Biochemist: What surface does this nanobody cover on its target, a PQQ-binding-like beta-propeller repeat protein from Thermococcus?

Target: MVFDVVSTEKGILLAGERDGEFYVAKLGEKNEINWEKSFENGAAIVLEPVKRGILVGGELHGRAVLVKISKEGELLWKKELWENGWIQVVKQDGDRLFAAGVIESEGKGYMGIEFLKEGIL

Starting nanobody: QVQLVESGGGLVQAGGSLRLSCAASGRTFSIFAMGWFRQAPGKERESVAAIRWFGGSTHYADSVKGRFTISRDNSKNTVYLQMNSLKPEDTAVYYCAAVEVPGVLTEETAQYWGQGTQVTVSS

Co-folded model of the target and the binder:
Amino acid sequence: MVFDVVSTEKGILLAGERDGEFYVAKLGEKNEINWEKSFENGAAIVLEPVKRGILVGGELHGRAVLVKISKEGELLWKKELWENGWIQVVKQDGDRLFAAGVIESEGKGYMGIEFLKEGIL
Amino acid sequence: QVQLVESGGGLVQAGGSLRLSCAASGRTFSIFAMGWFRQAPGKERESVAAIRWFGGSTHYADSVKGRFTISRDNSKNTVYLQMNSLKPEDTAVYYCAAVEVPGVLTEETAQYWGQGTQVTVSS
């Protein structure tokens, strides 16, 4: 399944899931796969290209996560933001960055938001 | 558009077990969560169990914790409810439900409903 598509200068980025795994891919101008990565159980839900890579929000093993990958598809870091839920918004506003999504507790959803330090870009 | 079809209901004695199935068909590639609700005679419909399609996070009503288990088979677009140690209070019509967009499955957020399957637990 595909949750987000972002245009780049030379193609497109895809975020989604494949066979129950967190999935990110880059396609070239002719829709050829330049690279693809599958991780652990979960889903990549949102993409935010940044100066030194790509931020990917979603869930891994039911936990809300933010993942940074290189423009070549290599994992740089991952960070759990909260224990049950997912990230579905990542935005830059100048030097500021935030991630937002859903915290699931007792069968109900609540808004979660995390403001990120400038150095994460 | 998604269609949900429940199966596996029936009559069982107290202490017994049943396994319900819910098969999703149609545009199932957009399902984010599925789950089970039940409605006993004269009562409001209540949540029983839910599972997020990706990552597999689950939630159970307090009344069924430890007795019921929800599971999924993504290859068949199907969820299951294994119901053990059944009590007469579990007698109800059991409904499968689904939500397509990222969201927690509740009665208010559910976009698709099955027609229901009767479960009757005798003393």

Structural biologist: A patch of strands and loops, with the target's hydrophobic F3, I45 and W86 alongside its acidic E17, E59 and E104. Numbering is sequential along each chain, not by an antibody scheme. All structures and outcomes here are a model's predictions, plausible but unconfirmed by measurement.

Biochemist: Taking the start as our baseline, does S57R+H59Y help or harm predicted binding?

Structural biologist: It harms it greatly. In the binder's CDR2, S57 hydrogen-bonds to the target's N84, and H59 lies against target E106 and G107. With both enlarged, the model finds no reliable binding mode, and neither substitution can be singled out.

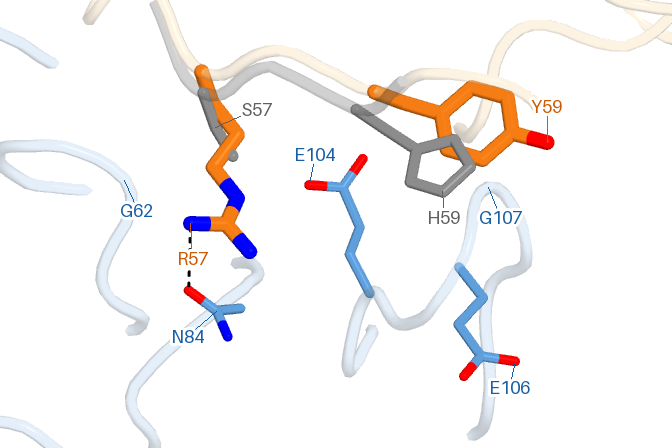
S57R+H59Y near target N84, E106 and G107, with old side chains gray, new ones orange and target residues blue. Dashes in these pictures mark polar contacts in a single prediction; only those that persist from model to model count as bonds in the text.

Biochemist: How would you describe the impact of I31L+F54V?

Structural biologist: Strongly negative, most likely. The binder's I31, in CDR1, only grazes target M1, but its F54, in CDR2, covers target M1, F3, E17, G42 and A43. The variant cannot be placed confidently, perhaps partly because valine spans less surface than a ring.

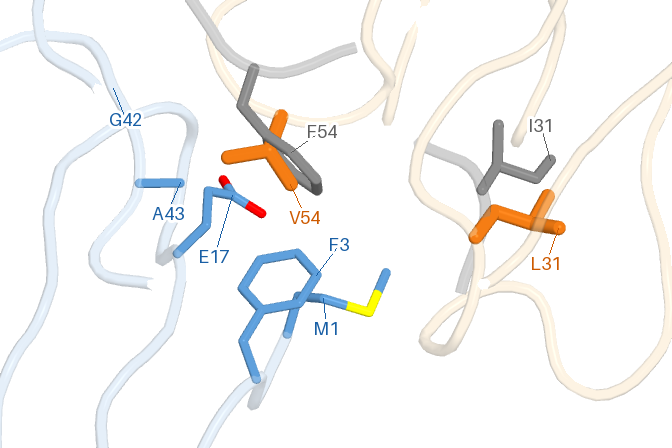
I31L+F54V near target M1, F3, E17, G42 and A43.

Biochemist: Does F54M+G55K improve the fit to the target?

Structural biologist: No, predicted binding worsens sharply, with no dependable placement. The binder again loses its F54 ring, while lysine replaces G55, which skims target N41, G42, E59, H61 and G62. A long side chain may be hard to accommodate there.

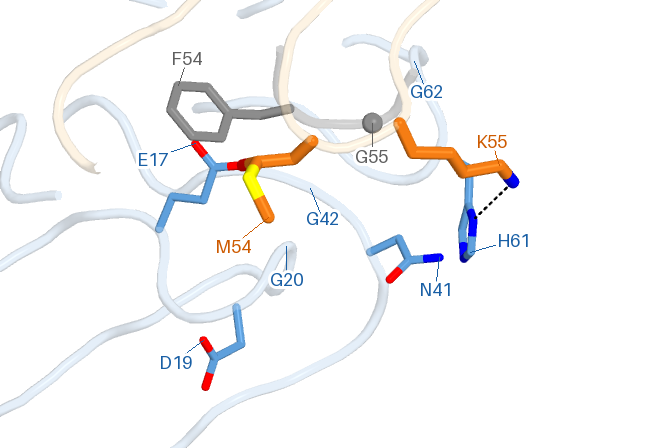
F54M+G55K near target E17, G42, H61 and G62.

Biochemist: Is A33V+G55S predicted to be better, worse or a tie?

Structural biologist: Much worse. The binder's A33, in CDR1, has no consistent target contact, and its G55 makes only glancing ones. The variant has no convincing docked structure, so the contacts don't explain the loss.

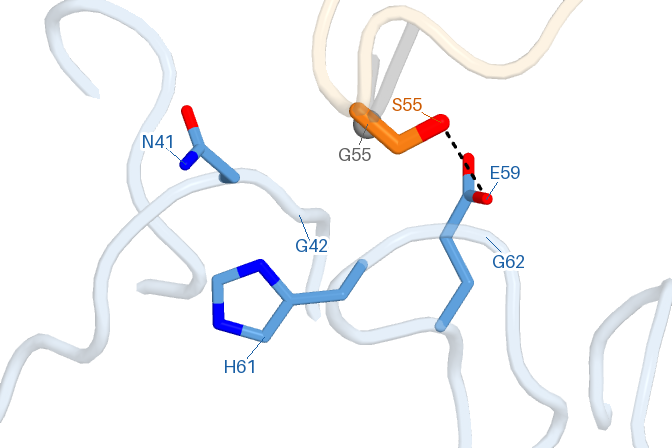
G55S near target N41, G42, E59, H61 and G62.

Biochemist: With P102L, does the binder become less sticky?

Structural biologist: No, it is predicted to become stickier. In its CDR3, P102 rests on target F3 and W86. Leucine keeps W86 and reaches I45, while the binder's neighbouring V101 picks up target M1 and F3. A longer, more flexible hydrophobic residue seems to suit this nonpolar patch. This becomes the baseline.

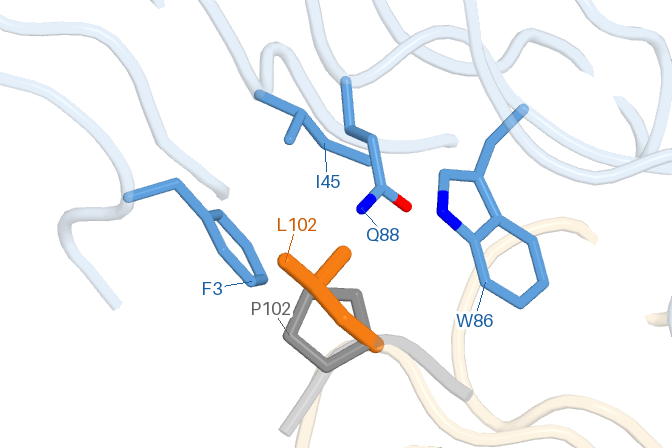
P102L near target F3, I45, W86 and Q88.

Biochemist: Does F32W+H59Y help or harm?

Structural biologist: It helps, by prediction. The binder's F32, in CDR1, touches target F3 and W86, and the larger tryptophan adds I45. Binder Y59 stays against target E106 and G107 but lacks the bond histidine makes to G107's backbone in the baseline. The binder's R52 gains a hydrogen bond to target G85's backbone, and its V101 leaves M1. Fuller hydrophobic coverage may be the benefit, though the substitutions come together. Both join the baseline.

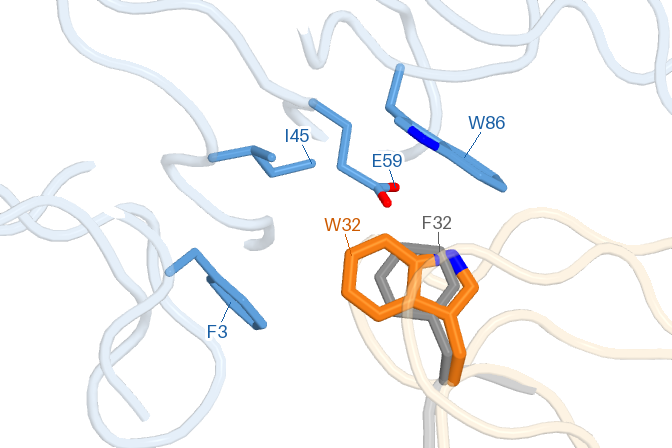
F32W near target F3, I45, E59 and W86.

Biochemist: What impact would Y59H+V104P have?

Structural biologist: Very negative, most likely, with no trustworthy complex. Binder position 59 returns to histidine, and proline replaces CDR3's V104, which nestles against target W86, E104, K108 and G109. Histidine docks in earlier designs, so I suspect proline's backbone constraint, without proof.

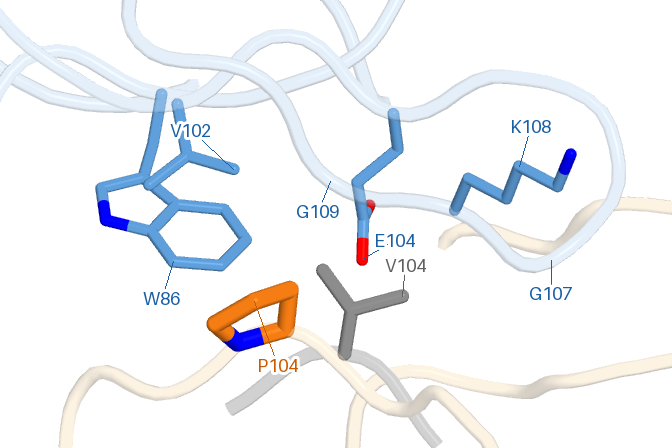
V104P near target W86, E104, K108 and G109.

Biochemist: Does W32F+S57T improve complementarity?

Structural biologist: No, computed binding worsens markedly. Binder F32 keeps target F3 and W86 but drops I45. Binder T57 loses serine's bond to target N84 and merely brushes E59, G62 and E104. The binder's R52 also loses its bonds to target N84 and G85. Both hydrophobic and polar contacts suffer, so either substitution could be responsible.

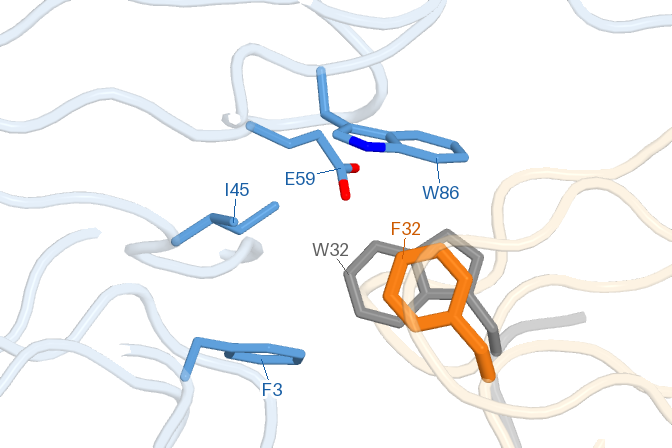
W32F near target F3, I45, E59 and W86.

Biochemist: Better, worse or tie for S30E+S57R?

Structural biologist: Far worse, the model predicts. In CDR1, the binder's S30 just touches target M1, whereas glutamate makes no lasting contact. Binder R57 retains the bond to target N84 and leans on G62, but the binder's R52 loses N84 and its F29 leaves M1. Extra negative charge may also be unwelcome near an acidic target.

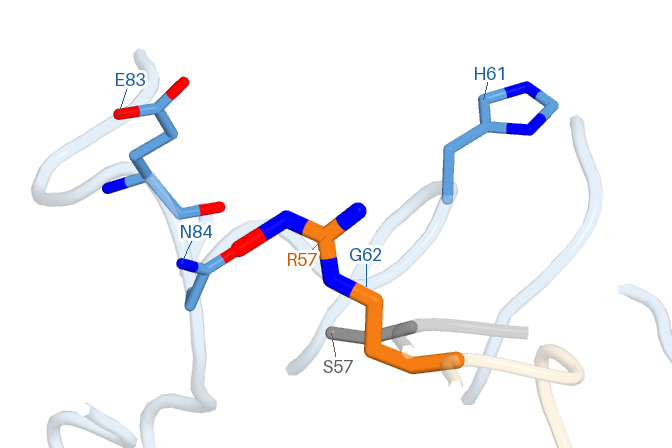
S57R near target H61, G62, E83 and N84.

Biochemist: Is the binder less sticky with S57R alone?

Structural biologist: Yes, far less, by prediction. Replacing the small serine that bonds to target N84 leaves no reliable binding mode. In this baseline, arginine alone is enough to do harm, so complementary charge is evidently no guarantee.

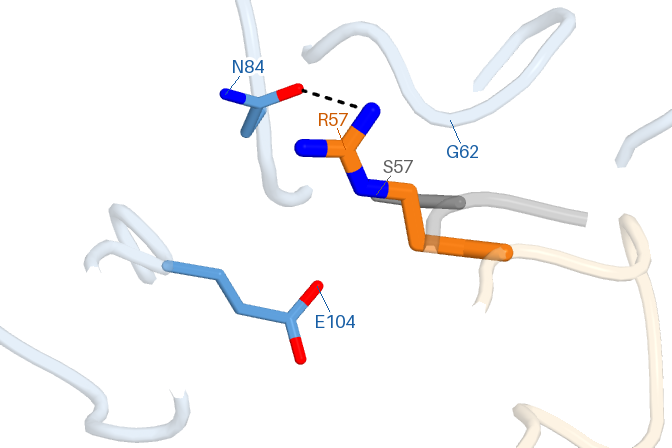
S57R near target G62, N84 and E104.

Biochemist: Does F29V+V104Y help or harm?

Structural biologist: It harms predicted binding badly, and the docking becomes uncertain. The binder's F29, in CDR1, shrinks where it touches target M1, while its V104 grows beside target W86 and K108. Tyrosine may crowd that niche, but its effect isn't isolated.

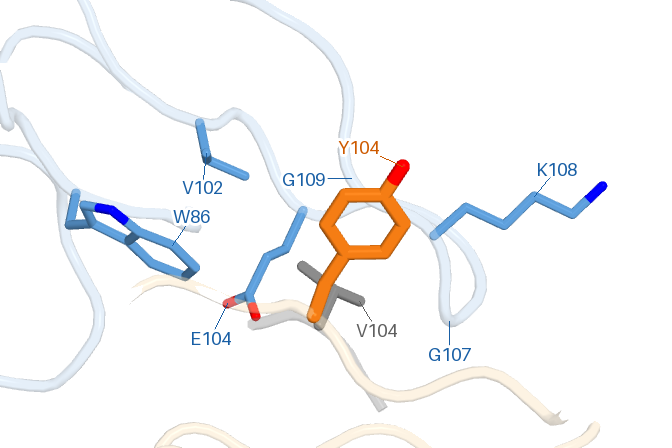
V104Y near target W86, E104, K108 and G109.

Biochemist: How would you rate the impact of R52W+F54K?

Structural biologist: Severely negative, most likely. The binder's R52, in CDR2, forms salt bridges with target E59 and E104, hydrogen-bonds to N84 and the G62 and G85 backbones, and lies against W86. Tryptophan cannot reproduce that charged network. The binder also loses F54's ring against target E17, and no credible complex emerges.

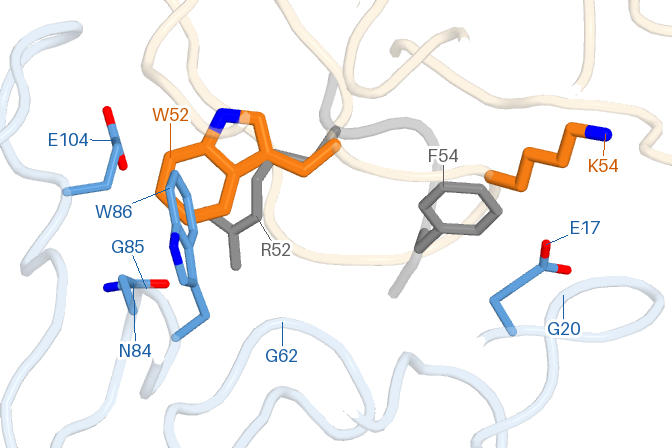
R52W+F54K near target E17, G62, N84, W86 and E104.

Biochemist: Does G55S+S57R improve the fit?

Structural biologist: Yes, predicted binding improves. Where glycine only skims the surface, binder S55 hydrogen-bonds to target E59 and sits against H61. Binder R57 trades serine's N84 bond for a salt bridge and backbone hydrogen bond with target E83, lying along G62 and N84. The binder's W32 also gains target A43 and E59, though its R52 loses the G85 bond.

Since S57R alone does harm in the same baseline, S55 makes the difference, perhaps by holding the loop so that arginine reaches E83. We can't say whether S55 would help alone. Both enter the baseline.

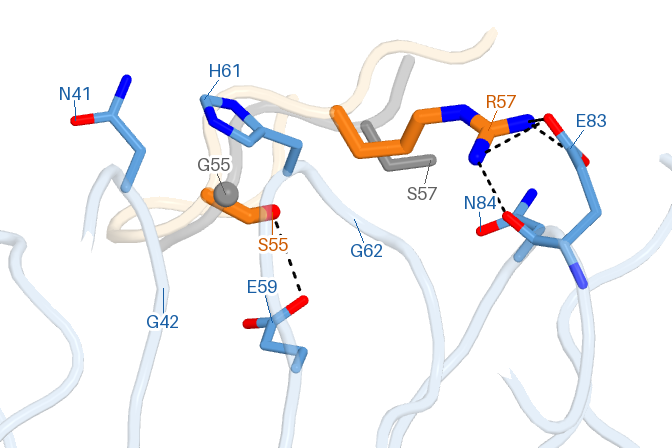
G55S+S57R near target E59, H61, G62, E83 and N84.

Biochemist: And Y59E: better, worse or tie?

Structural biologist: Much worse, as modelled. The binder's new glutamate hydrogen-bonds to target N84 but gives up tyrosine's contact with E106 and G107. One bond apparently cannot offset losing the ring and placing an acid near the target's E104 and E106.

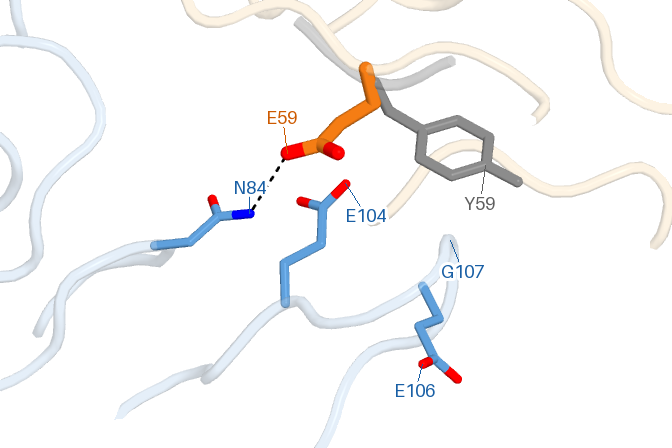
Y59E near target N84, E104, E106 and G107.

Biochemist: Does R52M+Y59K make the binder less sticky?

Structural biologist: Yes, it is expected to be far less sticky, with no confident placement. Methionine cannot make binder R52's salt bridges to target E59 and E104. Lysine might suit target E106 by charge, but it removes the binder's ring there. Either loss could matter.

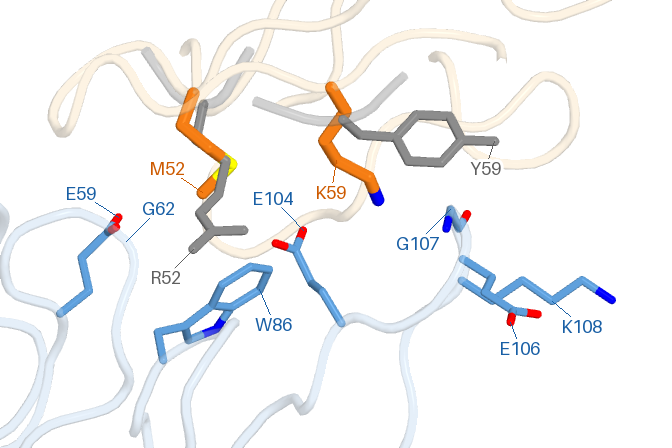
R52M+Y59K near target E59, W86, E104, E106 and G107.

Biochemist: Which design comes out best overall?

Structural biologist: The one carrying F32W+G55S+S57R+H59Y+P102L. It is predicted to bind far better than the start, although confidence in its interface is only moderate.

Final nanobody: QVQLVESGGGLVQAGGSLRLSCAASGRTFSIWAMGWFRQAPGKERESVAAIRWFSGRTYYADSVKGRFTISRDNSKNTVYLQMNSLKPEDTAVYYCAAVEVLGVLTEETAQYWGQGTQVTVSS

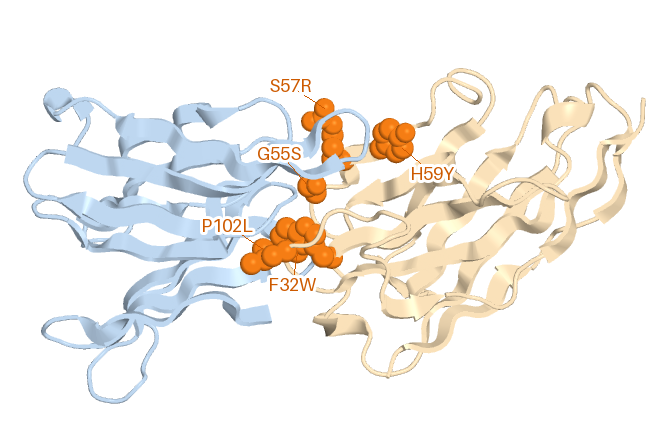
The final complex, with the target pale blue, the binder pale orange and side chains that differ from the start as orange spheres.

Biochemist: What does this target want from a binder?

Structural biologist: The predictions favor hydrophobic coverage of the target's F3, I45 and W86, supplied by binder tryptophan at 32, leucine at 102 and compact valines at 101 and 104. For the target's acids, they favor binder R52 bridging E59 and E104, with S55 and R57 as a pair engaging E59 and E83. They also favor keeping rings at binder positions 54 and 59, against target E17 and the E106–G107 loop respectively.

They disfavor glutamate at binder position 59, and arginine at 57 without serine at 55. Replacing the binder's R52, F54 or V104 also looks risky, though that evidence comes entirely from paired substitutions.